# Tuning a minibinder against a 2-oxoacid:acceptor oxidoreductase gamma subunit

The target was the gamma subunit of a bacterial 2-oxoacid:acceptor oxidoreductase from the pyruvate/2-ketoisovalerate family. Its binding site spanned helices, strands and loops, mixing hydrophobic patches with charged side chains and exposed backbone.

Target sequence: MTIQTTLPRVNELGYYEMRLESIGGLGANLCGKLLGELGAVQLGLNAASFSSYGSEKRGSPVKAFIRYSAPTQEIRINSPVRYPDCLALFHEAMAGKLPVNAGVQRHCQVVVNTALEGAAIRERMQLAARDIYCVDALAVALQSKSRVNMVMLGAIAKVSGFIPLDAVKQAVIATLGTKAPDLLGANLEGVQRGYDEVRAYHFDDDRYPEIPFDSESGGWGWKTAPIGGVNPIPGSSVRNDLSASREGYLPLFEPEKCIHCGLCDSTCPDMVFQFFPGELKGRKTMLNRGLDYRFCKGCLRCVDICPTHALTRGEEKEHPQPDYFTPVRDLLTPDLRQTQTGANSWVTSESPNEEILEKGGTAR

Starting binder, a three-helix design of 71 residues: GEKELIQLTELMINILKEEDNEESYQEVYMVAKMFIEKQGLDPDDEEDRKLIQLIKRIRPAIVWYFYILHH

Predicted starting complex, target first:
Amino acid sequence: MTIQTTLPRVNELGYYEMRLESIGGLGANLCGKLLGELGAVQLGLNAASFSSYGSEKRGSPVKAFIRYSAPTQEIRINSPVRYPDCLALFHEAMAGKLPVNAGVQRHCQVVVNTALEGAAIRERMQLAARDIYCVDALAVALQSKSRVNMVMLGAIAKVSGFIPLDAVKQAVIATLGTKAPDLLGANLEGVQRGYDEVRAYHFDDDRYPEIPFDSESGGWGWKTAPIGGVNPIPGSSVRNDLSASREGYLPLFEPEKCIHCGLCDSTCPDMVFQFFPGELKGRKTMLNRGLDYRFCKGCLRCVDICPTHALTRGEEKEHPQPDYFTPVRDLLTPDLRQTQTGANSWVTSESPNEEILEKGGTAR
Amino acid sequence: GEKELIQLTELMINILKEEDNEESYQEVYMVAKMFIEKQGLDPDDEEDRKLIQLIKRIRPAIVWYFYILHH
């Protein structure tokens, strides 16, 4: 890399910052690591990438943070990206349910995995940003036999205006070319299509205010479960007992009574049960890891069908943050690490999402 | 339709070919969930319910297959 990239803007500390907002399973952490690597290796910048997971019991969003600086300026912080220059939302269902718009300012370029038009997603996210970019990354991934994160990576590169597509492809080849060589072509096609198909929308009005990334809203916002929404309150639902109230009922899961029969998964219209492989008494089997309450509508069909009463009826008001919300705890394992290398360097670390959110960005 | 279901199945297979771990199991779950939501399937509609049930059987079967293959 003999040509130095000029960053389009930097904050008071000299950083260009990106924040990826996602839930577990959409590959945002890999996307963040690739952005960090390409910043240092292909772009000749100083670069750092950081990942954030919530606690294993409460659930929290998966966030990735990327910082770039000029080669002459070291990156010396590992705090969350509070005021990103680019924000990417990997799952549109988080819109309006998590404070993913916190810290988004007028200049922020917002990239969303959505089939919606820019005005619709702007309203759903209540975005102060004037530049909104949309790509239907699931549809592209299905068609190109690639993955959502590869499509989003291509879109982010296009939107950035300073990340060449070839730099992205080189980073993908270096990382995935030995691990899954037979999938490399499809993933590169996903990157290409994300770059080519992202749609830009511009808004001149200031209809939505800038929302600070602050600790004062952190009681509600920073306690938001990482798994698809605002606090782990029961999802919007029509209940099996015909209550239309969102403050009605939810299923309570007692794992010790569960025989892992799968009947709850079969009957659930919202597909909220997390059956993953594991061992039970020395036998390999699919184990019920519990419910993804982000999508549970409280119909209680699972309670009705459970043969051992491992699932029982509870009231939302008595269980505002159910303790058995454990199925995504492996995504919530905190890991904080920062490594910096060379003058063209990058740093990768993972931090506890819950710990970072509890501080509420009170650190300078 | 059938073409999109085949595409979903291929996507899930490719995820698990790359890695066979808790993160990839959750990716398979999430893309299946997103697919159902994006198709606008009504679980109270008989034909849509059949498709939802088919997806709900395909996902764990593929996850189980790769788990047994790799462990």

At the start, binder helix 1 lay against target Leu142, Lys145 and Arg147. Helix 2 reached from the target's Gly25 and Leu26 loop to Met271 and Phe276, while helix 3 met target Ser266, Pro277 and the Lys284 to Met286 strand.

Each trial was built on, and compared with, the best design so far, which I call the reference. Every structure here was computed rather than measured, as was every gain, loss or tie.

## 1. Thr9 to Ile and Ile68 to Ala

With Thr9 to Ile and Ile68 to Ala introduced, predicted binding stayed about level. Binder position 9 had no lasting contact with the target in either form, and Ile68 had only grazed target Lys284, so alanine apparently had little to lose. The starting design remained the reference.

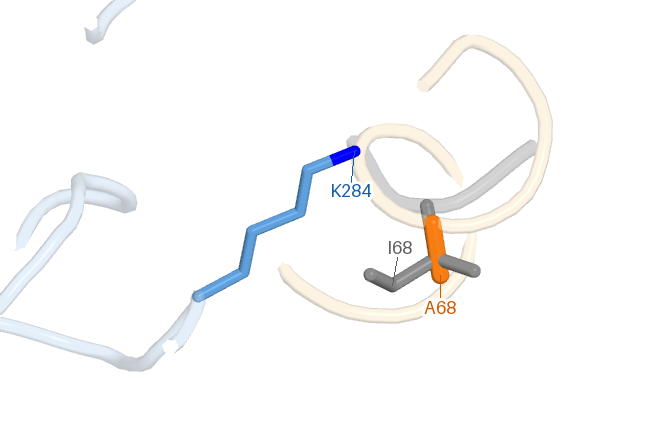
Ile68 to Ala near target Lys284, with the old side chain in gray, the new one in orange and the target in blue. The close-ups each come from a single predicted structure, whose polar contacts are dashed; only those that persist from model to model count as bonds in the text.

## 2. Glu37 to Ala and Val63 to Trp

The takeaway for Glu37 to Ala with Val63 to Trp was that modelled binding deteriorated. Alanine gave up faint contacts with target His91 and Phe295, while tryptophan rested on target Pro277 as valine had. The binder shifted, and its Lys33 lost both a hydrogen bond to the target's Asp270 backbone and contact with Phe295. The bulky indole may have forced that movement, but neither mutation was tested alone, and both were dropped.

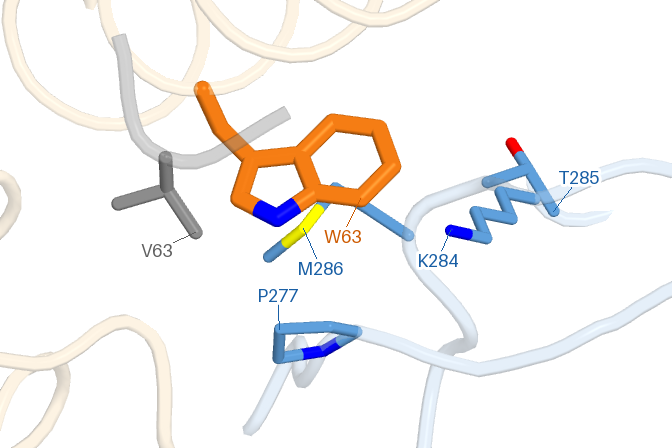
Val63 to Trp beside target Pro277, Lys284, Thr285 and Met286.

## 3. Glu27 to Ser

The predicted effect of Glu27 to Ser, judged against the reference, was a reduction in binding. Binder Glu27 had lain against target Gly25 and formed a salt bridge with target Arg147. With serine, the binder could not be placed reliably. A short, neutral side chain cannot replace that charge pair, which probably explained the loss. Glutamate stayed.

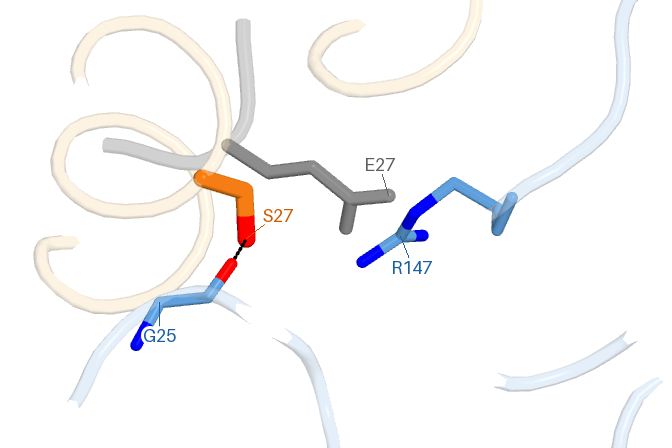
Glu27 to Ser with target Gly25 and Arg147.

## 4. Tyr29 to Asn

Tyr29 to Asn was worth a look, because it hardly moved predicted binding. Binder Tyr29 had touched target Met271 and Gln274 and hydrogen-bonded to the Met271 backbone and Asp292. Asparagine held none of these, and binder Glu22 also lost its salt bridge to target Arg289. Binder Glu18 gained a hydrogen bond to target Asn187, perhaps compensating in part. The tyrosine seemed less valuable than its contacts suggested, though the reference stood.

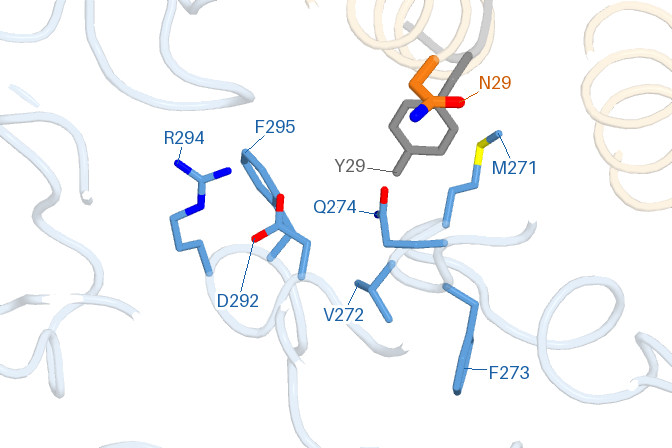
Tyr29 to Asn among target residues including Met271, Gln274 and Asp292.

## 5. Tyr29 to Gln and Arg59 to His

When the binder took on Tyr29 to Gln and Arg59 to His, its expected engagement with the target was roughly preserved. The pose moved, and Gln29 hydrogen-bonded to target Arg58 in place of the tyrosine's old partners. His59 made no stable contact, where arginine had only brushed target Asp265, Phe273 and Phe275. It looked like an even trade, and neither mutation was kept.

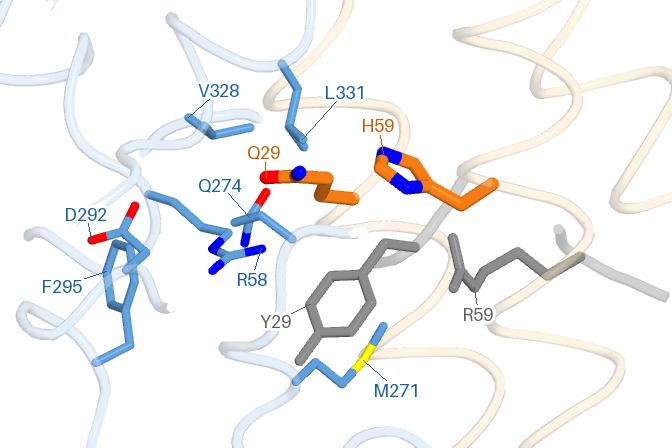
Tyr29 to Gln and Arg59 to His, with target residues including Arg58, Met271 and Gln274.

## 6. Trp64 to Leu

My read on Trp64 to Leu, going by the prediction, was a probable gain in affinity. Leucine kept the packing against target Thr285 and Met286 but let go of Lys284, as did binder His71. Meanwhile, binder Pro60 reached target Met286, binder Arg59 hydrogen-bonded to the target's Phe275 backbone, and binder Tyr29 bonded to target Gln274. A smaller hydrophobic side chain may have let helix 3 settle better against these strands. This became the reference.

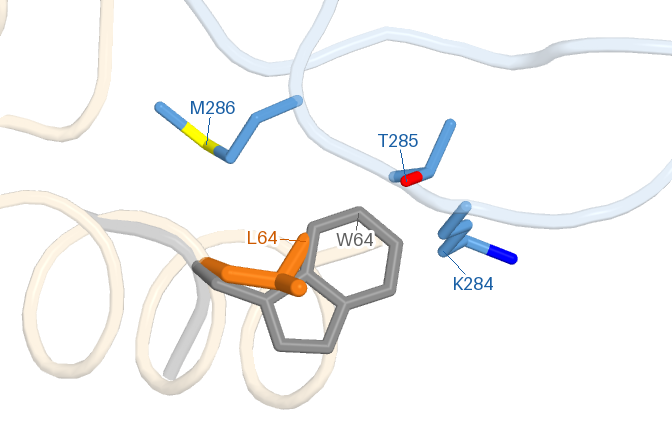
Trp64 to Leu against target Lys284, Thr285 and Met286.

## 7. Gln7 to Glu and Pro60 to Phe

Introducing Gln7 to Glu and Pro60 to Phe gave tighter predicted binding. Binder residue 7 leaned on target Leu142 either way. Pro60 had touched only target Met286, whereas phenylalanine also covered Asp265 and Phe275. Binder Glu27 gained a backbone hydrogen bond with target Gly25, although bonds to the target's Ser266 backbone were lost.

Filling a largely hydrophobic patch while removing a proline from a helix seemed the likelier cause, but the mutations were not separated. Both went into the new reference.

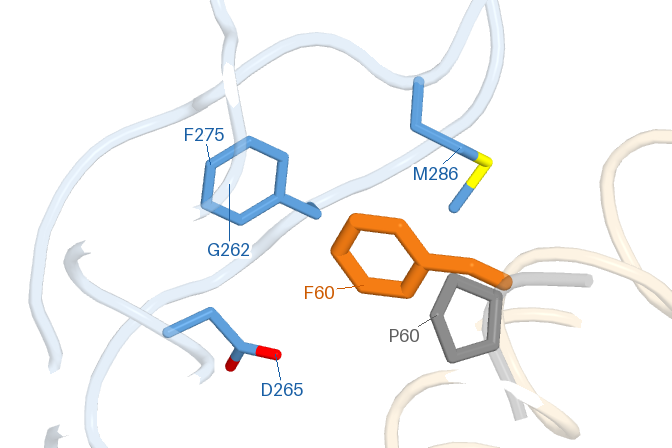
Pro60 to Phe with target Gly262, Asp265, Phe275 and Met286.

## 8. Ala32 to Val

For Ala32 to Val, the upshot was that computed binding worsened. Alanine had just reached target Met271, and valine found no consistent partner. Binder Arg59 traded its bond to the target's Phe275 backbone for a salt bridge with Asp265, and binder Glu18 lost its bond to target Asn187. The branched side chain may have sat awkwardly among its neighbours in this design, though its own contacts did not explain the loss. Alanine was retained.

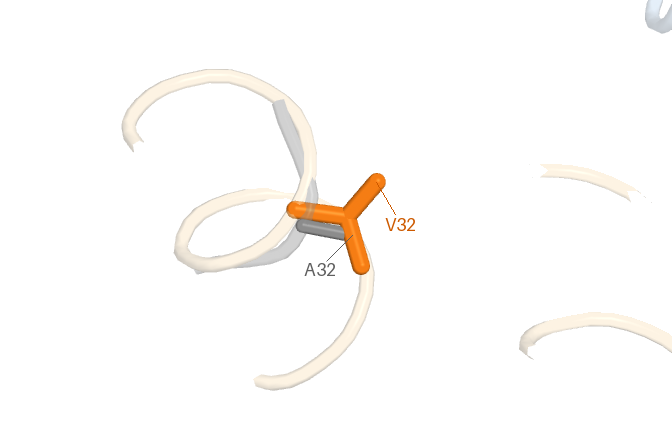
Ala32 to Val, with no target residue near enough to draw.

## 9. Ile6 to Lys

Against the reference, the modelled effect of Ile6 to Lys was about neutral. Neither side chain engaged the target steadily, which probably explained why swapping a hydrophobic group for a charge mattered so little. The mutation was not carried forward.

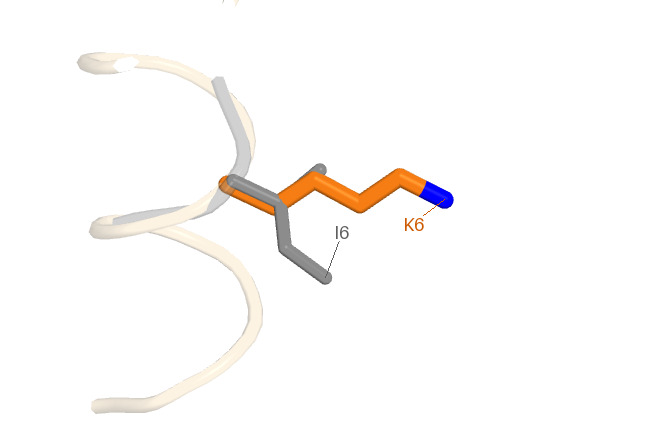
Ile6 to Lys, with no target residue within drawing range.

## 10. Lys17 to Val and Gln26 to Leu

Lys17 to Val with Gln26 to Leu deserved a look, because the pair impaired predicted binding. Val17 packed against target Leu183, which lysine had only skimmed, and Leu26 added target Gly25 and Arg58 to the existing Gly24 and Phe276 contacts. However, hydrogen bonds disappeared between binder Glu27 and target Gly25, and between binder Gln53 and target Ser266. Extra hydrophobic contact may have been a poor exchange for polar interactions, but neither mutation could be singled out. Both were discarded.

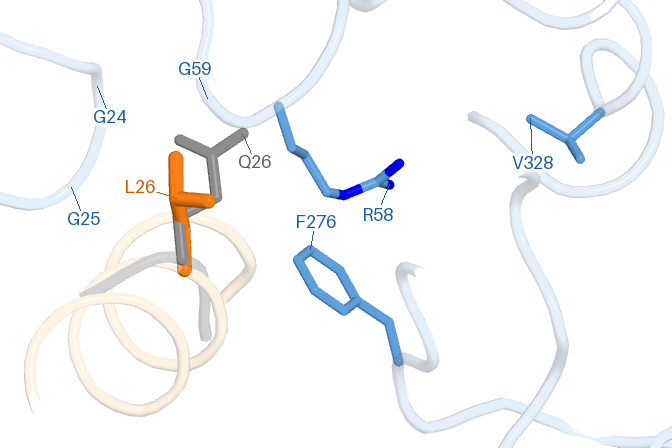
Gln26 to Leu near target residues including Gly24, Gly25, Arg58 and Phe276.

## 11. Met30 to Phe and Lys33 to Asn

Once the binder took on Met30 to Phe and Lys33 to Asn, its predicted engagement was severely impaired. Met30 had nestled among target Ile23, Leu26 and His91. Phenylalanine kept target Ile23 but otherwise turned to target Arg58 and Gly59. Asn33 still touched target Met271, yet lost lysine's hydrogen bond to the Asp270 backbone and its contact with Phe295. Long, flexible side chains seemed to suit this region, although either change could have done most of the damage. The reference stood.

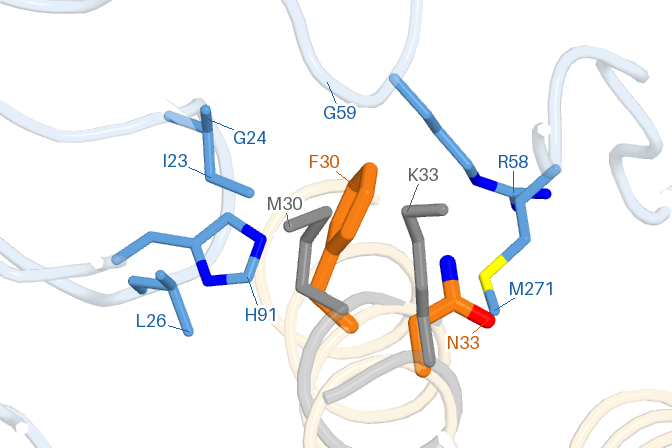
Met30 to Phe and Lys33 to Asn, with target residues including Ile23, Leu26, Arg58, His91 and Met271.

## 12. Arg59 to Leu

I read the prediction for Arg59 to Leu as a probable loss in affinity. Arginine had hydrogen-bonded to the target's Phe275 backbone, which a leucine side chain cannot do, and Leu59 merely grazed target Met271. Binder Tyr29 also lost hold of target Gln274. Histidine had been tolerated here in trial 5, alongside another mutation and before that backbone bond appeared, so arginine's value may have depended on how helix 3 sat. Arginine stayed.

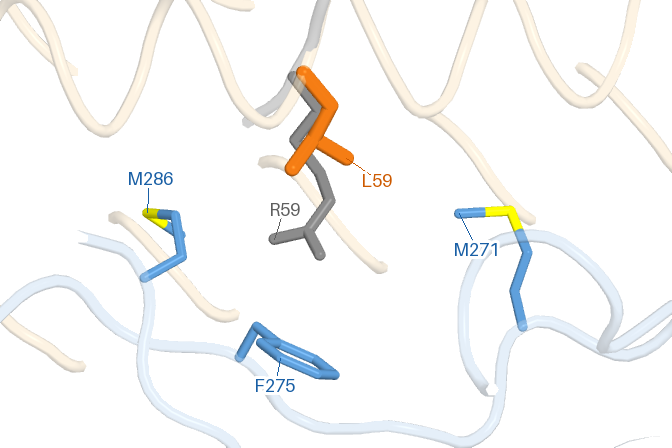
Arg59 to Leu with target Met271, Phe275 and Met286.

## 13. Glu23 to Ile and Phe35 to Ser

With Glu23 to Ile and Phe35 to Ser in place, predicted binding was far looser. No dependable pose emerged, so only the old contacts offered clues. Binder Glu23 had scarcely met target Gly25, while binder Phe35 had packed against target Leu142 alongside helix 1. Stripping an aromatic ring from that hydrophobic cluster was a plausible cause, though not an isolated one. Neither mutation was kept.

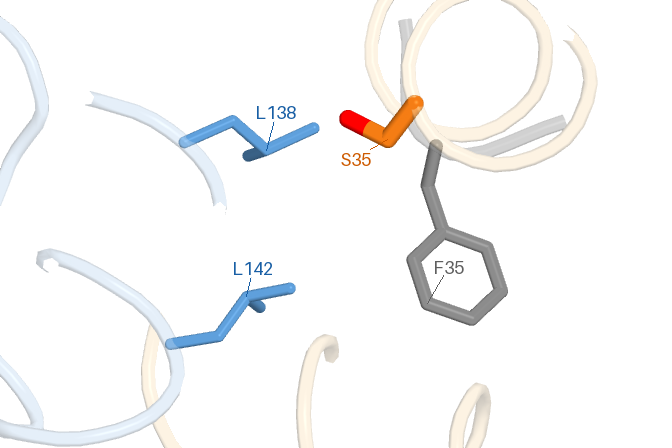
Phe35 to Ser, laid onto the earlier design's pose, beside target Leu138 and Leu142.

## 14. Tyr29 to His

The takeaway for Tyr29 to His was that computed binding improved. Histidine kept the hydrogen bond to the target's Met271 backbone and packed against that residue instead of Gln274. Binder Gln53 and Lys56 regained bonds to the target's Ser266 backbone, and binder Glu27 reached target Leu26, while binder Arg59 lost its bond to target Phe275.

Asparagine and glutamine had brought no gain in the starting design, so smaller size alone seemed insufficient. A compact ring that still reached the backbone may have been the advantage. This became the reference.

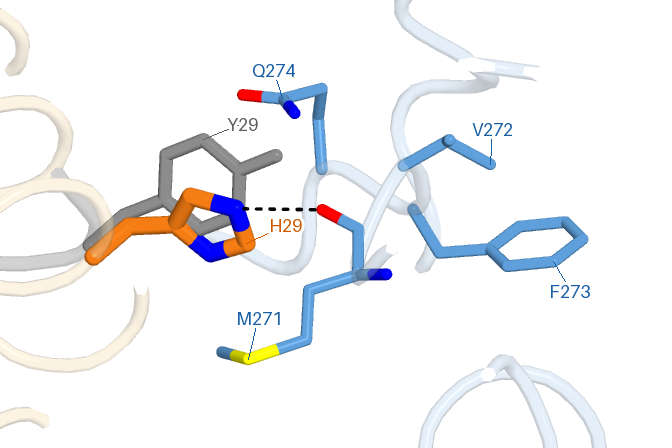
Tyr29 to His beside target Met271, Val272, Phe273 and Gln274.

## 15. Ala32 to Val

Judged against the updated reference, Ala32 to Val had a roughly neutral effect on predicted binding. This time valine packed against target Met271, which alanine only brushed, while binder Ile36 lost that same contact. The sole sequence difference from trial 8 was binder His29, so the smaller ring may have made room for valine. The mutation was not adopted.

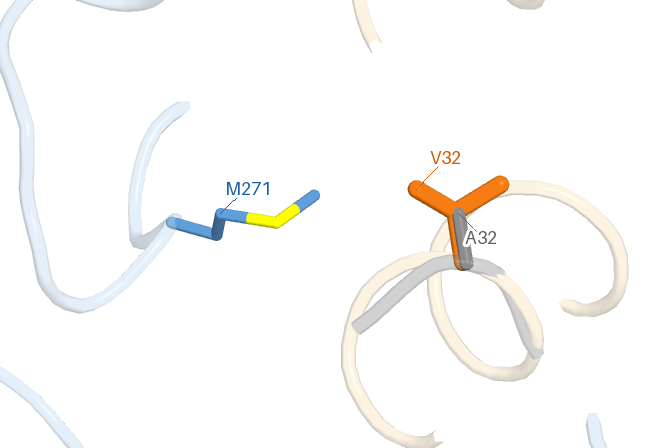
Ala32 to Val next to target Met271.

## 16. Glu10 to Arg and Tyr67 to Ala

Glu10 to Arg with Tyr67 to Ala merited a look, because modelled binding barely changed. Arginine replaced a salt bridge to target Lys145 with packing that brought like charges close together. Ala67 kept target Pro277 but lost Gly278 and Lys284. A new hydrogen bond from binder Asn14 to the target's Lys145 backbone may have compensated, or the lost contacts may have been worth little. The reference was unchanged.

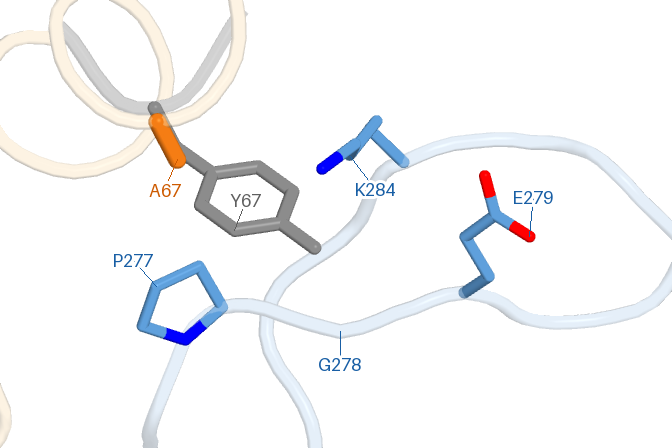
Tyr67 to Ala with target Pro277, Gly278, Glu279 and Lys284.

## 17. Gln53 to Glu

When the binder took on Gln53 to Glu, its expected engagement was largely preserved. Glutamine had packed against and hydrogen-bonded to target Ser266, including its backbone. Glutamate, lacking the amide donor, made only glancing contact. Binder Glu37 gained a hydrogen bond to target His91, possibly offsetting this. Glutamine was retained.

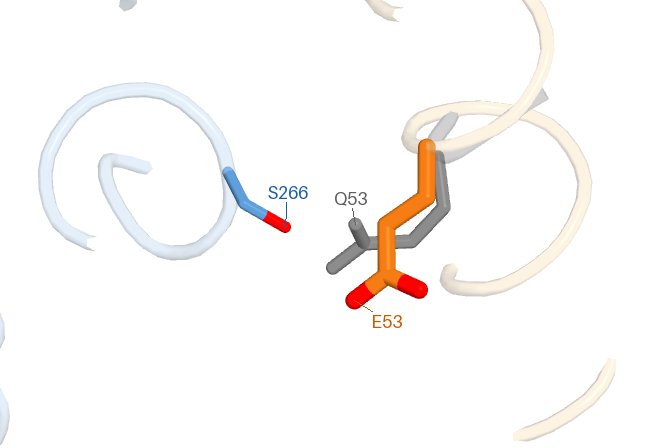
Gln53 to Glu beside target Ser266.

## What the target wants from a binder

The best design came from trial 14 and carried Gln7 to Glu, Tyr29 to His, Pro60 to Phe and Trp64 to Leu. Its predicted binding was far better than that of the starting design, and its interface was modelled with confidence.

Final sequence: GEKELIELTELMINILKEEDNEESYQEVHMVAKMFIEKQGLDPDDEEDRKLIQLIKRIRFAIVLYFYILHH

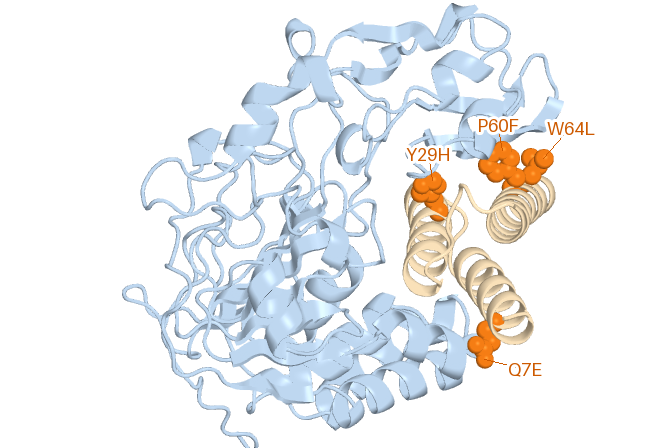
The whole final complex, with the target in pale blue, the binder in pale orange and side chains that differ from the start as orange spheres.

On binder helix 2, the predictions favored an acid at position 27 to pair with target Arg147, and a compact, hydrogen-bonding ring at 29 for the target's Met271 backbone. They also favored keeping the binder's flexible Met30 against target Ile23, Leu26 and His91, its long Lys33 at the target's Asp270 backbone, and its aromatic Phe35 on target Leu142, though that evidence came from paired mutations.

On helix 3, they favored a medium-sized hydrophobic residue at 64 over tryptophan, and arginine at 59 over leucine, with Arg59 ending up paired with target Asp265. An aromatic residue at 60, covering target Phe275 and Met286, was favored in combination with binder Glu7.

Binder positions 6, 9, 10, 53, 67 and 68 tolerated the substitutions tried, while valine at 32 was neutral at best. The predictions argued against shortening Glu27, and against the pairs that put tryptophan at 63 or leucine at 26. The largest predicted losses came from the pairs that replaced Met30 and Lys33, or Glu23 and Phe35, making that stretch of binder helix 2 the part to change most cautiously.